Side-chain changes in a nanobody modelled against a DUF4276 family protein

The nanobody covers a helical surface and adjoining loop of its target, a DUF4276 family protein from Actinomycetes. This surface mixes nonpolar side chains with acidic groups, arginines and exposed backbone.

Target sequence: MRSNNLASALVPVIPVRMTEAWLLLDESAIRRVAGNPRGKTDLGLPKAHQVESIADPKELLDQCLLTAANVTGRRRDSLRKRFPQNRRQLLERLDRNGPITQLASWKLLLSDIESVTARWTSND

Starting nanobody: QVQLQESGGGLVQAGGSLRLSCAASGTLPPNTRMGWYRQAPGKEREFVATIPDIDSTRYADSVKGRFTISRDNAKNTVYLQMNSLKPEDTAVYYCAVTSIITNRVSYWGQGTQVTVSS

The predicted pose of the binder on its target:
């Protein structure tokens, strides 16, 4: 408790799978990136309280993109090849003031950043 | 409600092959995988193979290279091609539908017996 060593300060690291889980919160962005913004097919999106416990959110996100696009045949195959690009597009559209603010992982990240910043300031 | 109907089990000599089928009746919930588990006498049920809609197939180490899972999306049917069968593959094989969200099996089939004689 009495150590003020900056080298031992915990720097928050968010696993890639957690950022993918955050993307599941924005249904309209998923539909738009999938190329079918007016589609009505039920995506079966998780509730916000479930997203942080999903074991493979990349698989779920890709499945939701596929469902949202509502395509078959060659277009389905073409979409599968675009999933990494689609996920990057969703990340670029992430609303930092939107549903993500209700997530424990987001709140913890903000709290950890504030804690590290405070230690830097106190050590100046 | 989803029901899973397995077929293709039976008795086969070691080194032989069998093809299991599992047809799902009704509409599968969104965001599920179909796959196969097995339970040998006196052992716990164990994972065999799964075929997600959009990702690569996955296999238990004990069956890699010998078993192939495949799917006919038009029929909501999955298949398990089992080649180079060994006596240790003897088990009841269960079709399963697993939720991607919860990672729990939502529906089990009744099972089909596979017996591999030495």

No measurements enter this account; every structure and outcome is predicted. Numbering is sequential along each chain, not by an antibody scheme. Initially, CDR1 lies near target Leu43, Gly44 and Glu59, CDR2 reaches from Glu59 to Arg80, and CDR3 covers Pro46, Gln50 and Leu60. Each round alters the best design so far and is compared with it.

1. Alanine replaces binder Arg33, which forms a salt bridge with target Glu59, and histidine replaces Ile100, which rests against target Glu59 and Leu60. Modelled in complex, this variant is seemingly a much weaker binder and is dropped. The bridge disappears and His100 only grazes the surface. Lost charge pairing and poorer packing may both contribute.

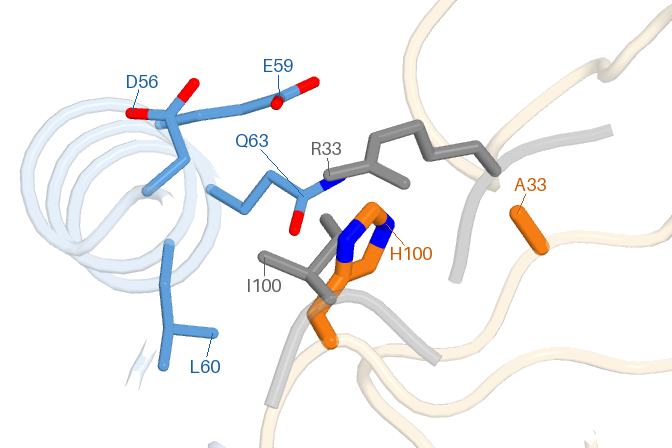
Ala33 and His100 near target Glu59 and Leu60, with old side chains gray, new ones orange and target residues blue. The close-ups each come from a single predicted structure, whose polar contacts are dashed; some don't hold up in repeat predictions, and the text doesn't count them.

2. Leucine replaces binder Ile54, which touches target Glu59, Asp62 and Gln63, and tyrosine replaces Ile101, which touches target Pro46, Gln50 and Leu60. In short, much worse binding is predicted, and neither change is kept. Neither new residue can be placed reliably, so contacts offer no explanation.

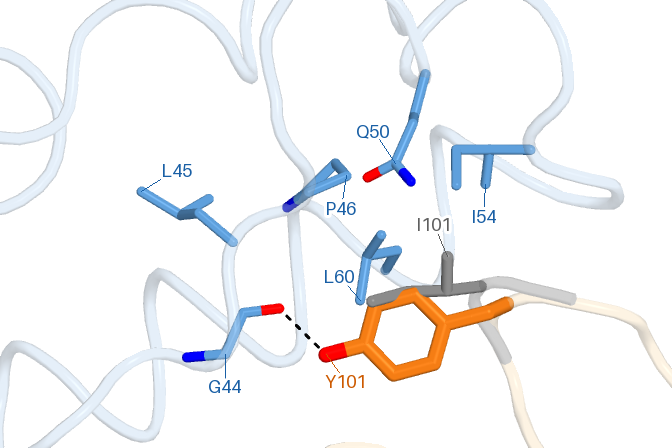
Tyrosine in place of Ile101, near target Pro46, Gln50 and Leu60.

3. This round puts methionine in place of Ile100, which lies against target Glu59 and Leu60. The variant is predicted to bind more strongly than the best design so far and is carried forward. Met100 keeps both contacts and adds target Gln63, while binder Arg58 pairs with Glu59. The longer, unbranched chain probably follows the helix surface better.

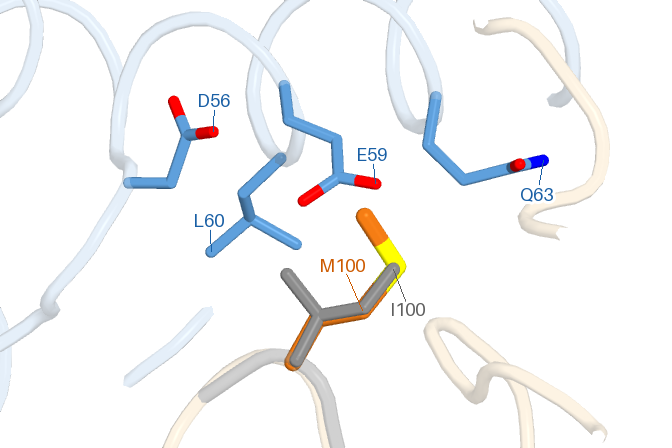
Methionine in place of Ile100, near target Glu59, Leu60 and Gln63.

4. Histidine replaces Asp53, which hydrogen-bonds to target Gln63 and Arg80 and pairs with Arg76. The modelled complex seems about as tightly bound, and aspartate stays. His53 still touches Gln63 and trades the salt bridge for a backbone hydrogen bond to Arg76, suggesting that the negative charge is dispensable.

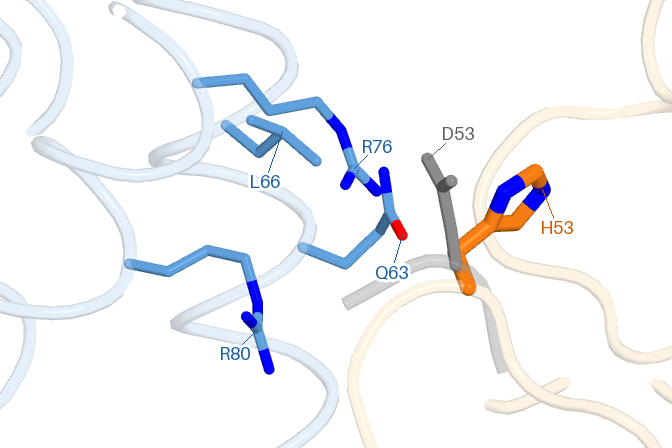
Histidine in place of Asp53, near target Gln63, Arg76 and Arg80.

5. Lysine replaces Arg33, the partner of target Glu59, and serine replaces Pro52, which grazes that glutamate. The modelled variant is seemingly a stronger binder, and both changes are kept. Lys33 preserves the bridge, while Ser52 makes only slight contact. Binder Asp55 takes over the pairing with target Arg76 from Asp53, whose backbone now bonds to target Gln63 and Arg76. CDR2 may settle more favorably, though neither change is isolated.

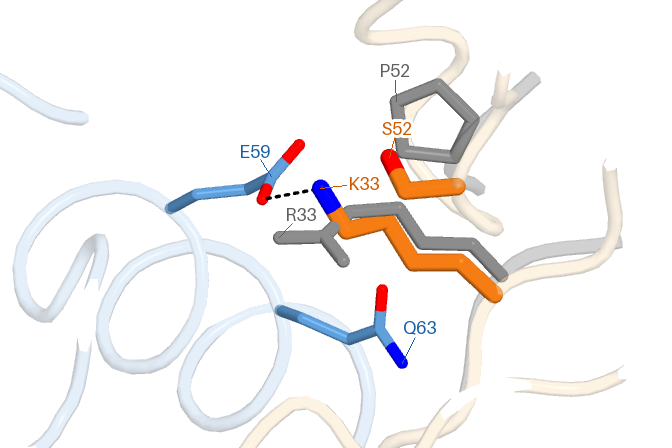
Lys33 and Ser52 in place of arginine and proline, near target Glu59 and Gln63.

6. Valine replaces Thr32, which brushes target Gln63, and arginine replaces Thr102, which has no lasting contact. The prediction, in brief, is little change in binding, so both threonines stay. Val32 and Arg102 remain equally peripheral, which probably accounts for the result.

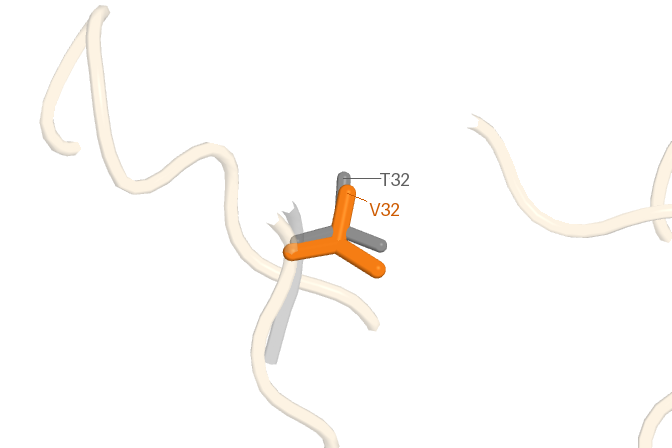
Valine in place of Thr32, with no target residue close enough to draw.

7. Tyrosines replace Asn31 and Ser52, and serine replaces the noncontacting Thr102. Asn31 bonds to the target backbone at Leu43 and Gly44 and touches Leu60; Ser52 skims target Glu59 and Gln63. Predicted binding is comparable to that of the best design so far, which stands. Tyr31 spreads onto target Gln63 and Cys64 but loses the Gly44 bond. Tyr52 bonds to target Asp56, and binder Lys33 switches there from Glu59. Gains and losses may cancel.

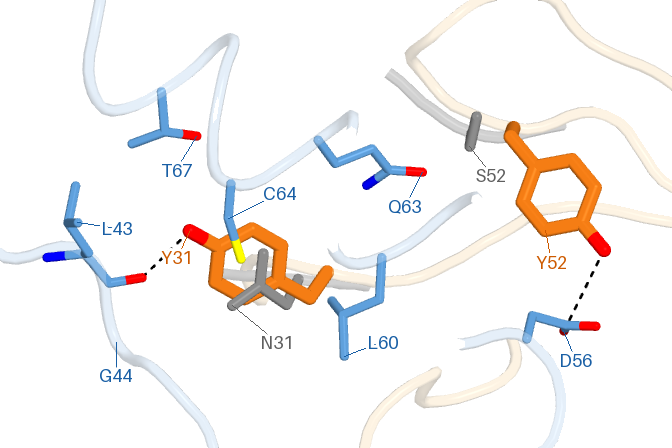
Tyrosines in place of Asn31 and Ser52, near target Leu43, Gly44, Asp56 and Gln63.

8. Alanines replace the lightly contacting Ser52 and also Ser56, which hydrogen-bonds to target Glu59. The computed complex seems just as tightly bound, and the serines stay. Both alanines merely graze Glu59, so the lost hydrogen bond appears to add little.

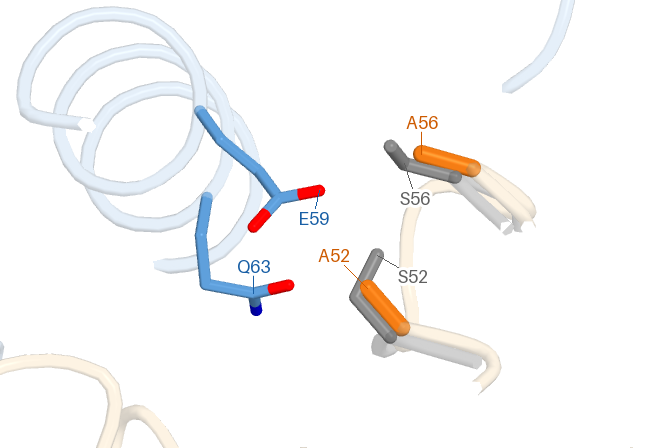
Alanines in place of Ser52 and Ser56, near target Glu59 and Gln63.

9. This round puts phenylalanine in place of Ile101, which sits against target Pro46 and Gln50. In the model, the variant is a far weaker binder and is dropped. The ring touches target Pro46 and Leu60 but not Gln50, and binder Asn103 loses its bonds to the target backbone at Ser53 and Ala55. Aromatic bulk may displace CDR3, consistent with round 2.

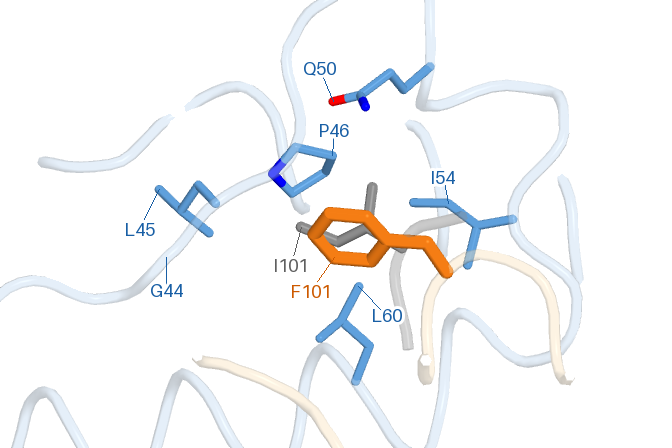
Phenylalanine in place of Ile101, near target Pro46, Gln50 and Leu60.

10. Lysine replaces binder Ile54, which nestles among target Asp62, Gln63, Leu66 and Phe83. In short, worse binding is expected, and isoleucine stays. Lys54 keeps a backbone bond to target Arg80 but loses Phe83, and binder Asp53 leaves Gln63. A charged tip probably suits this partly nonpolar patch poorly.

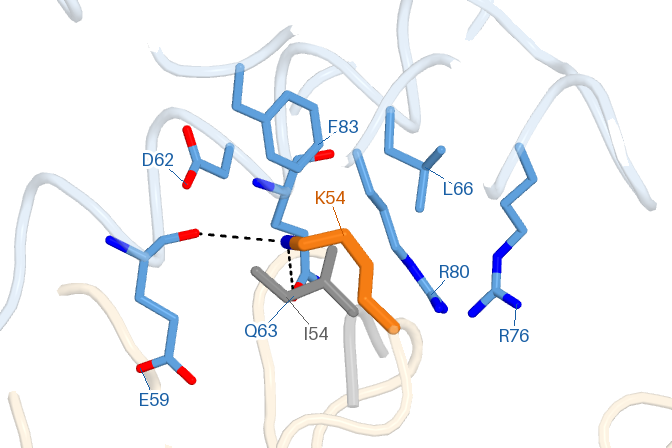
Lysine in place of binder Ile54, near target Asp62, Leu66 and Phe83.

11. Leucine replaces Pro30, which touches target Gly44; glutamate replaces Asp53, bonded to target Gln63 and Arg76; and tyrosine replaces Asn103, bonded to target Ser53 and Ala55. The variant is predicted to bind much like the best design so far and is not adopted. Leu30 adds target Asp42, Glu53 keeps both partners, and Tyr103 lies on target Ile54 and Ala55 while bonding to the Asp56 backbone. Binder Asp55 loses its salt bridge, perhaps offsetting any gain.

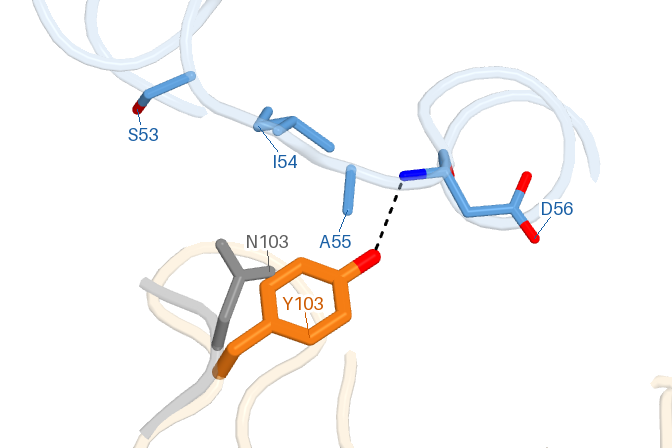
Tyrosine in place of Asn103, near target Ser53, Ile54, Ala55 and Asp56.

12. Serine replaces Pro29, alanine replaces Asp53 and asparagine replaces Ser99. Of the three, only Asp53 steadily engages the target, at Gln63 and Arg76. The modelled complex seems more tightly bound, and all three changes are carried forward. Ala53 keeps the same backbone bonds, while Ser29 and Asn99 make no lasting contact. Binder Pro30 shifts from target Gly44 to Asp42, Leu43 and Gln63, as binder Asn31 releases Leu43 and Leu60. The benefit may come from loop repositioning and cannot be assigned to one change.

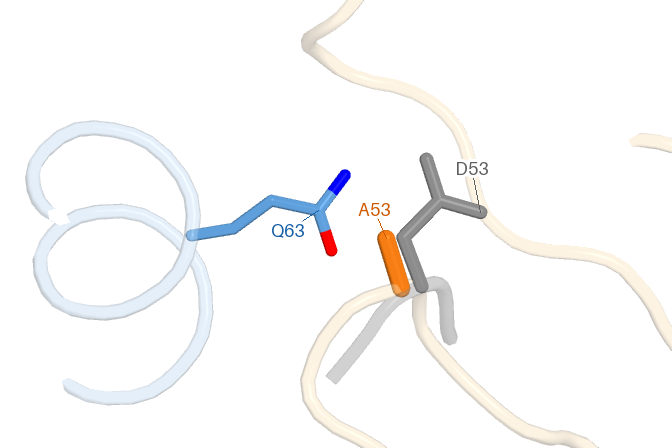
Alanine in place of Asp53, near target Gln63.

13. This round puts tryptophan in place of Asn31, which hydrogen-bonds to the backbone of target Gly44. Modelled with the target, the variant is seemingly a weaker binder and is dropped. Trp31 touches target Leu43 and Gly44 without that bond, and binder Pro30 leaves Asp42 and Leu43. Lost hydrogen bonding may matter more than size, since tyrosine retains a backbone bond in round 7.

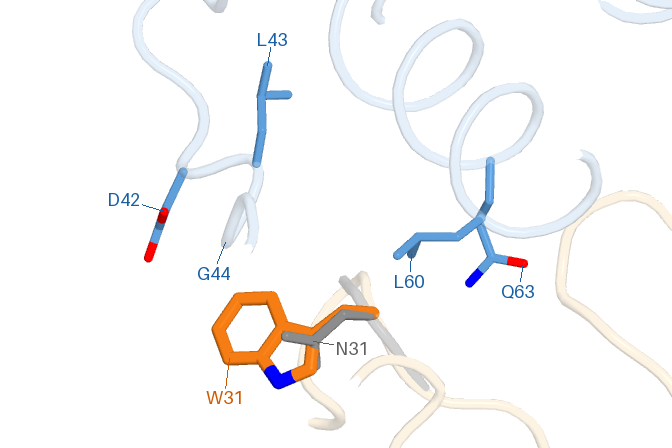
Tryptophan in place of Asn31, near target Leu43 and Gly44.

14. Aspartate replaces Pro30, which rests on target Asp42 and Leu43 and bonds through its backbone to Gln63. The prediction is worse binding, so proline stays. Asp30 gives up these contacts and brings its negative charge close to Asp42, making repulsion a plausible cause.

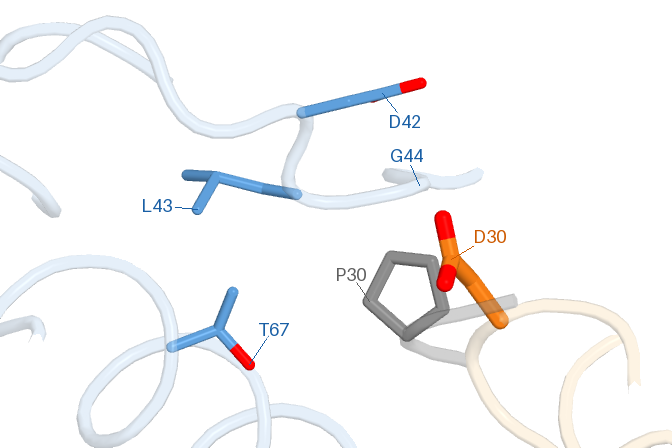
Aspartate in place of Pro30, near target Asp42 and Leu43.

15. Serine replaces the same Pro30, beside target Asp42, Leu43 and Gln63. Computed binding is about equal to that of the best design so far, which stands. Ser30 keeps the Gln63 bond, touches target Thr67 and hydrogen-bonds to the target backbone from Asp42 to Gly44. These polar contacts apparently compensate for proline's packing.

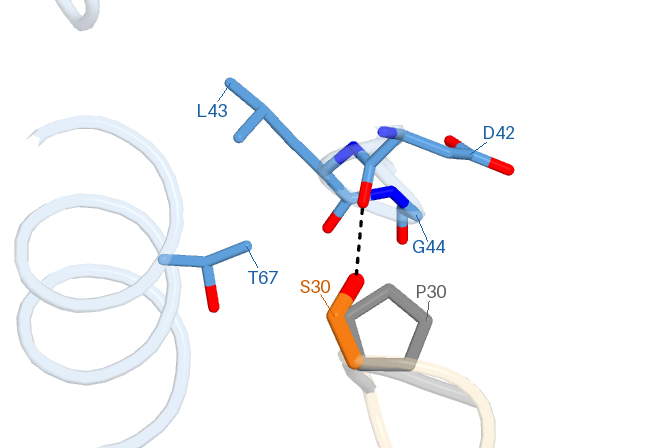
Serine in place of Pro30, near target Asp42, Leu43, Gly44 and Thr67.

16. Leucine replaces Ala53, whose backbone bonds to target Gln63 and Arg76, and histidine replaces Arg58, now without a stable partner. The predicted complex seems as tightly bound as before, and neither change is kept. Leu53 reproduces alanine's contacts, and His58 only brushes target Asp56 and Glu59, probably too lightly to matter.

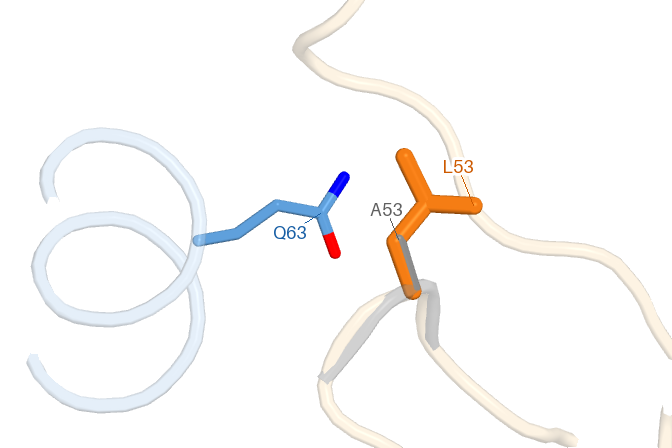
Leucine in place of Ala53, near target Gln63.

17. Tyrosine replaces Ala53, bonded to target Gln63 and Arg76, and arginine replaces Ser56, bonded to target Glu59. The modelled variant is seemingly no different as a binder and is not adopted. Arg56 touches Glu59 without forming a salt bridge. Tyr53 keeps alanine's contacts, suggesting that this position works mainly through its backbone.

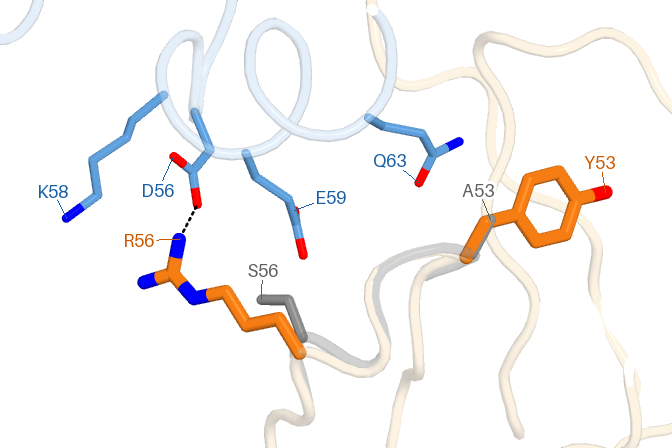
Tyr53 and Arg56 in place of alanine and serine, near target Glu59 and Gln63.

18. Tryptophan replaces Pro30, aspartate replaces Thr32 and arginine replaces binder Ile54. All three old residues contact target Gln63; Pro30 also meets target Asp42 and Leu43, and Ile54 covers the patch around Leu66 and Phe83. In short, far worse binding is predicted, and the changes are dropped. Trp30 reaches target Cys64 and Thr67, but Asp32 disengages. Arg54 pairs with target Asp62, yet leaves the nonpolar patch and approaches the like-charged Arg80. That loss of packing may contribute, as in round 10, although the changes are not separated.

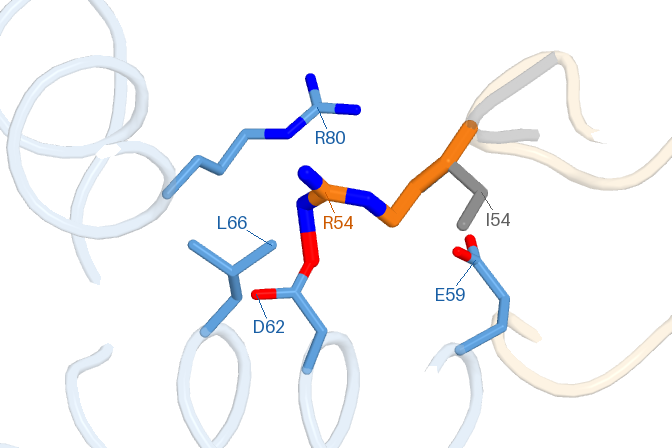
Arginine in place of binder Ile54, with the old binder laid onto the new pose, near target Asp62, Leu66 and Arg80.

The best design overall comes from round 12 and is predicted to bind far more strongly than the start, with a confidently modelled interface. It carries Ser29, Lys33, Ser52, Ala53, Asn99 and Met100.

Final nanobody: QVQLQESGGGLVQAGGSLRLSCAASGTLSPNTKMGWYRQAPGKEREFVATISAIDSTRYADSVKGRFTISRDNAKNTVYLQMNSLKPEDTAVYYCAVTNMITNRVSYWGQGTQVTVSS

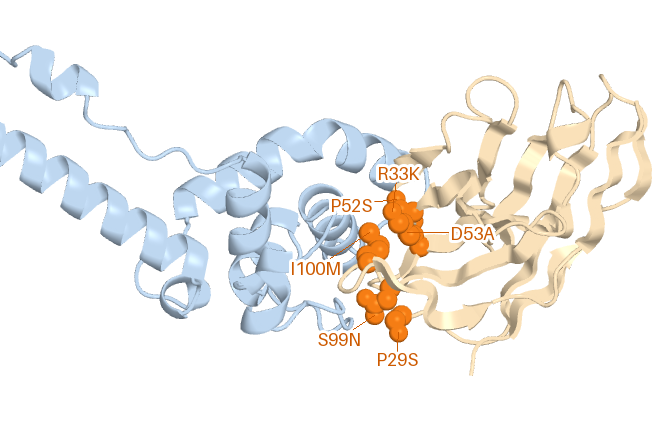
The whole final complex, with the target pale blue, the binder pale orange and side chains that differ from the start as orange spheres.

The predictions favor three nonpolar, nonaromatic anchors on the binder: Ile54 against target Leu66 and Phe83, Met100 across target Glu59, Leu60 and Gln63, and Ile101 against target Pro46 and Gln50. Methionine at 100 is the only improvement traced to a single change. Around these anchors, the favored design pairs Lys33 with target Glu59 and Asp55 with target Arg76.

Along the target loop, the models favor proline or serine at binder position 30 and a residue that hydrogen-bonds to the backbone, such as asparagine, at 31. Position 53 accepts varied side chains, and the changes tried at 56, 58 and 102 appear to matter little. The predictions argue against an aromatic ring at 101, a positive charge at 54, aspartate at 30, tryptophan at 31, and losing the charge at 33 together with the packing at 100.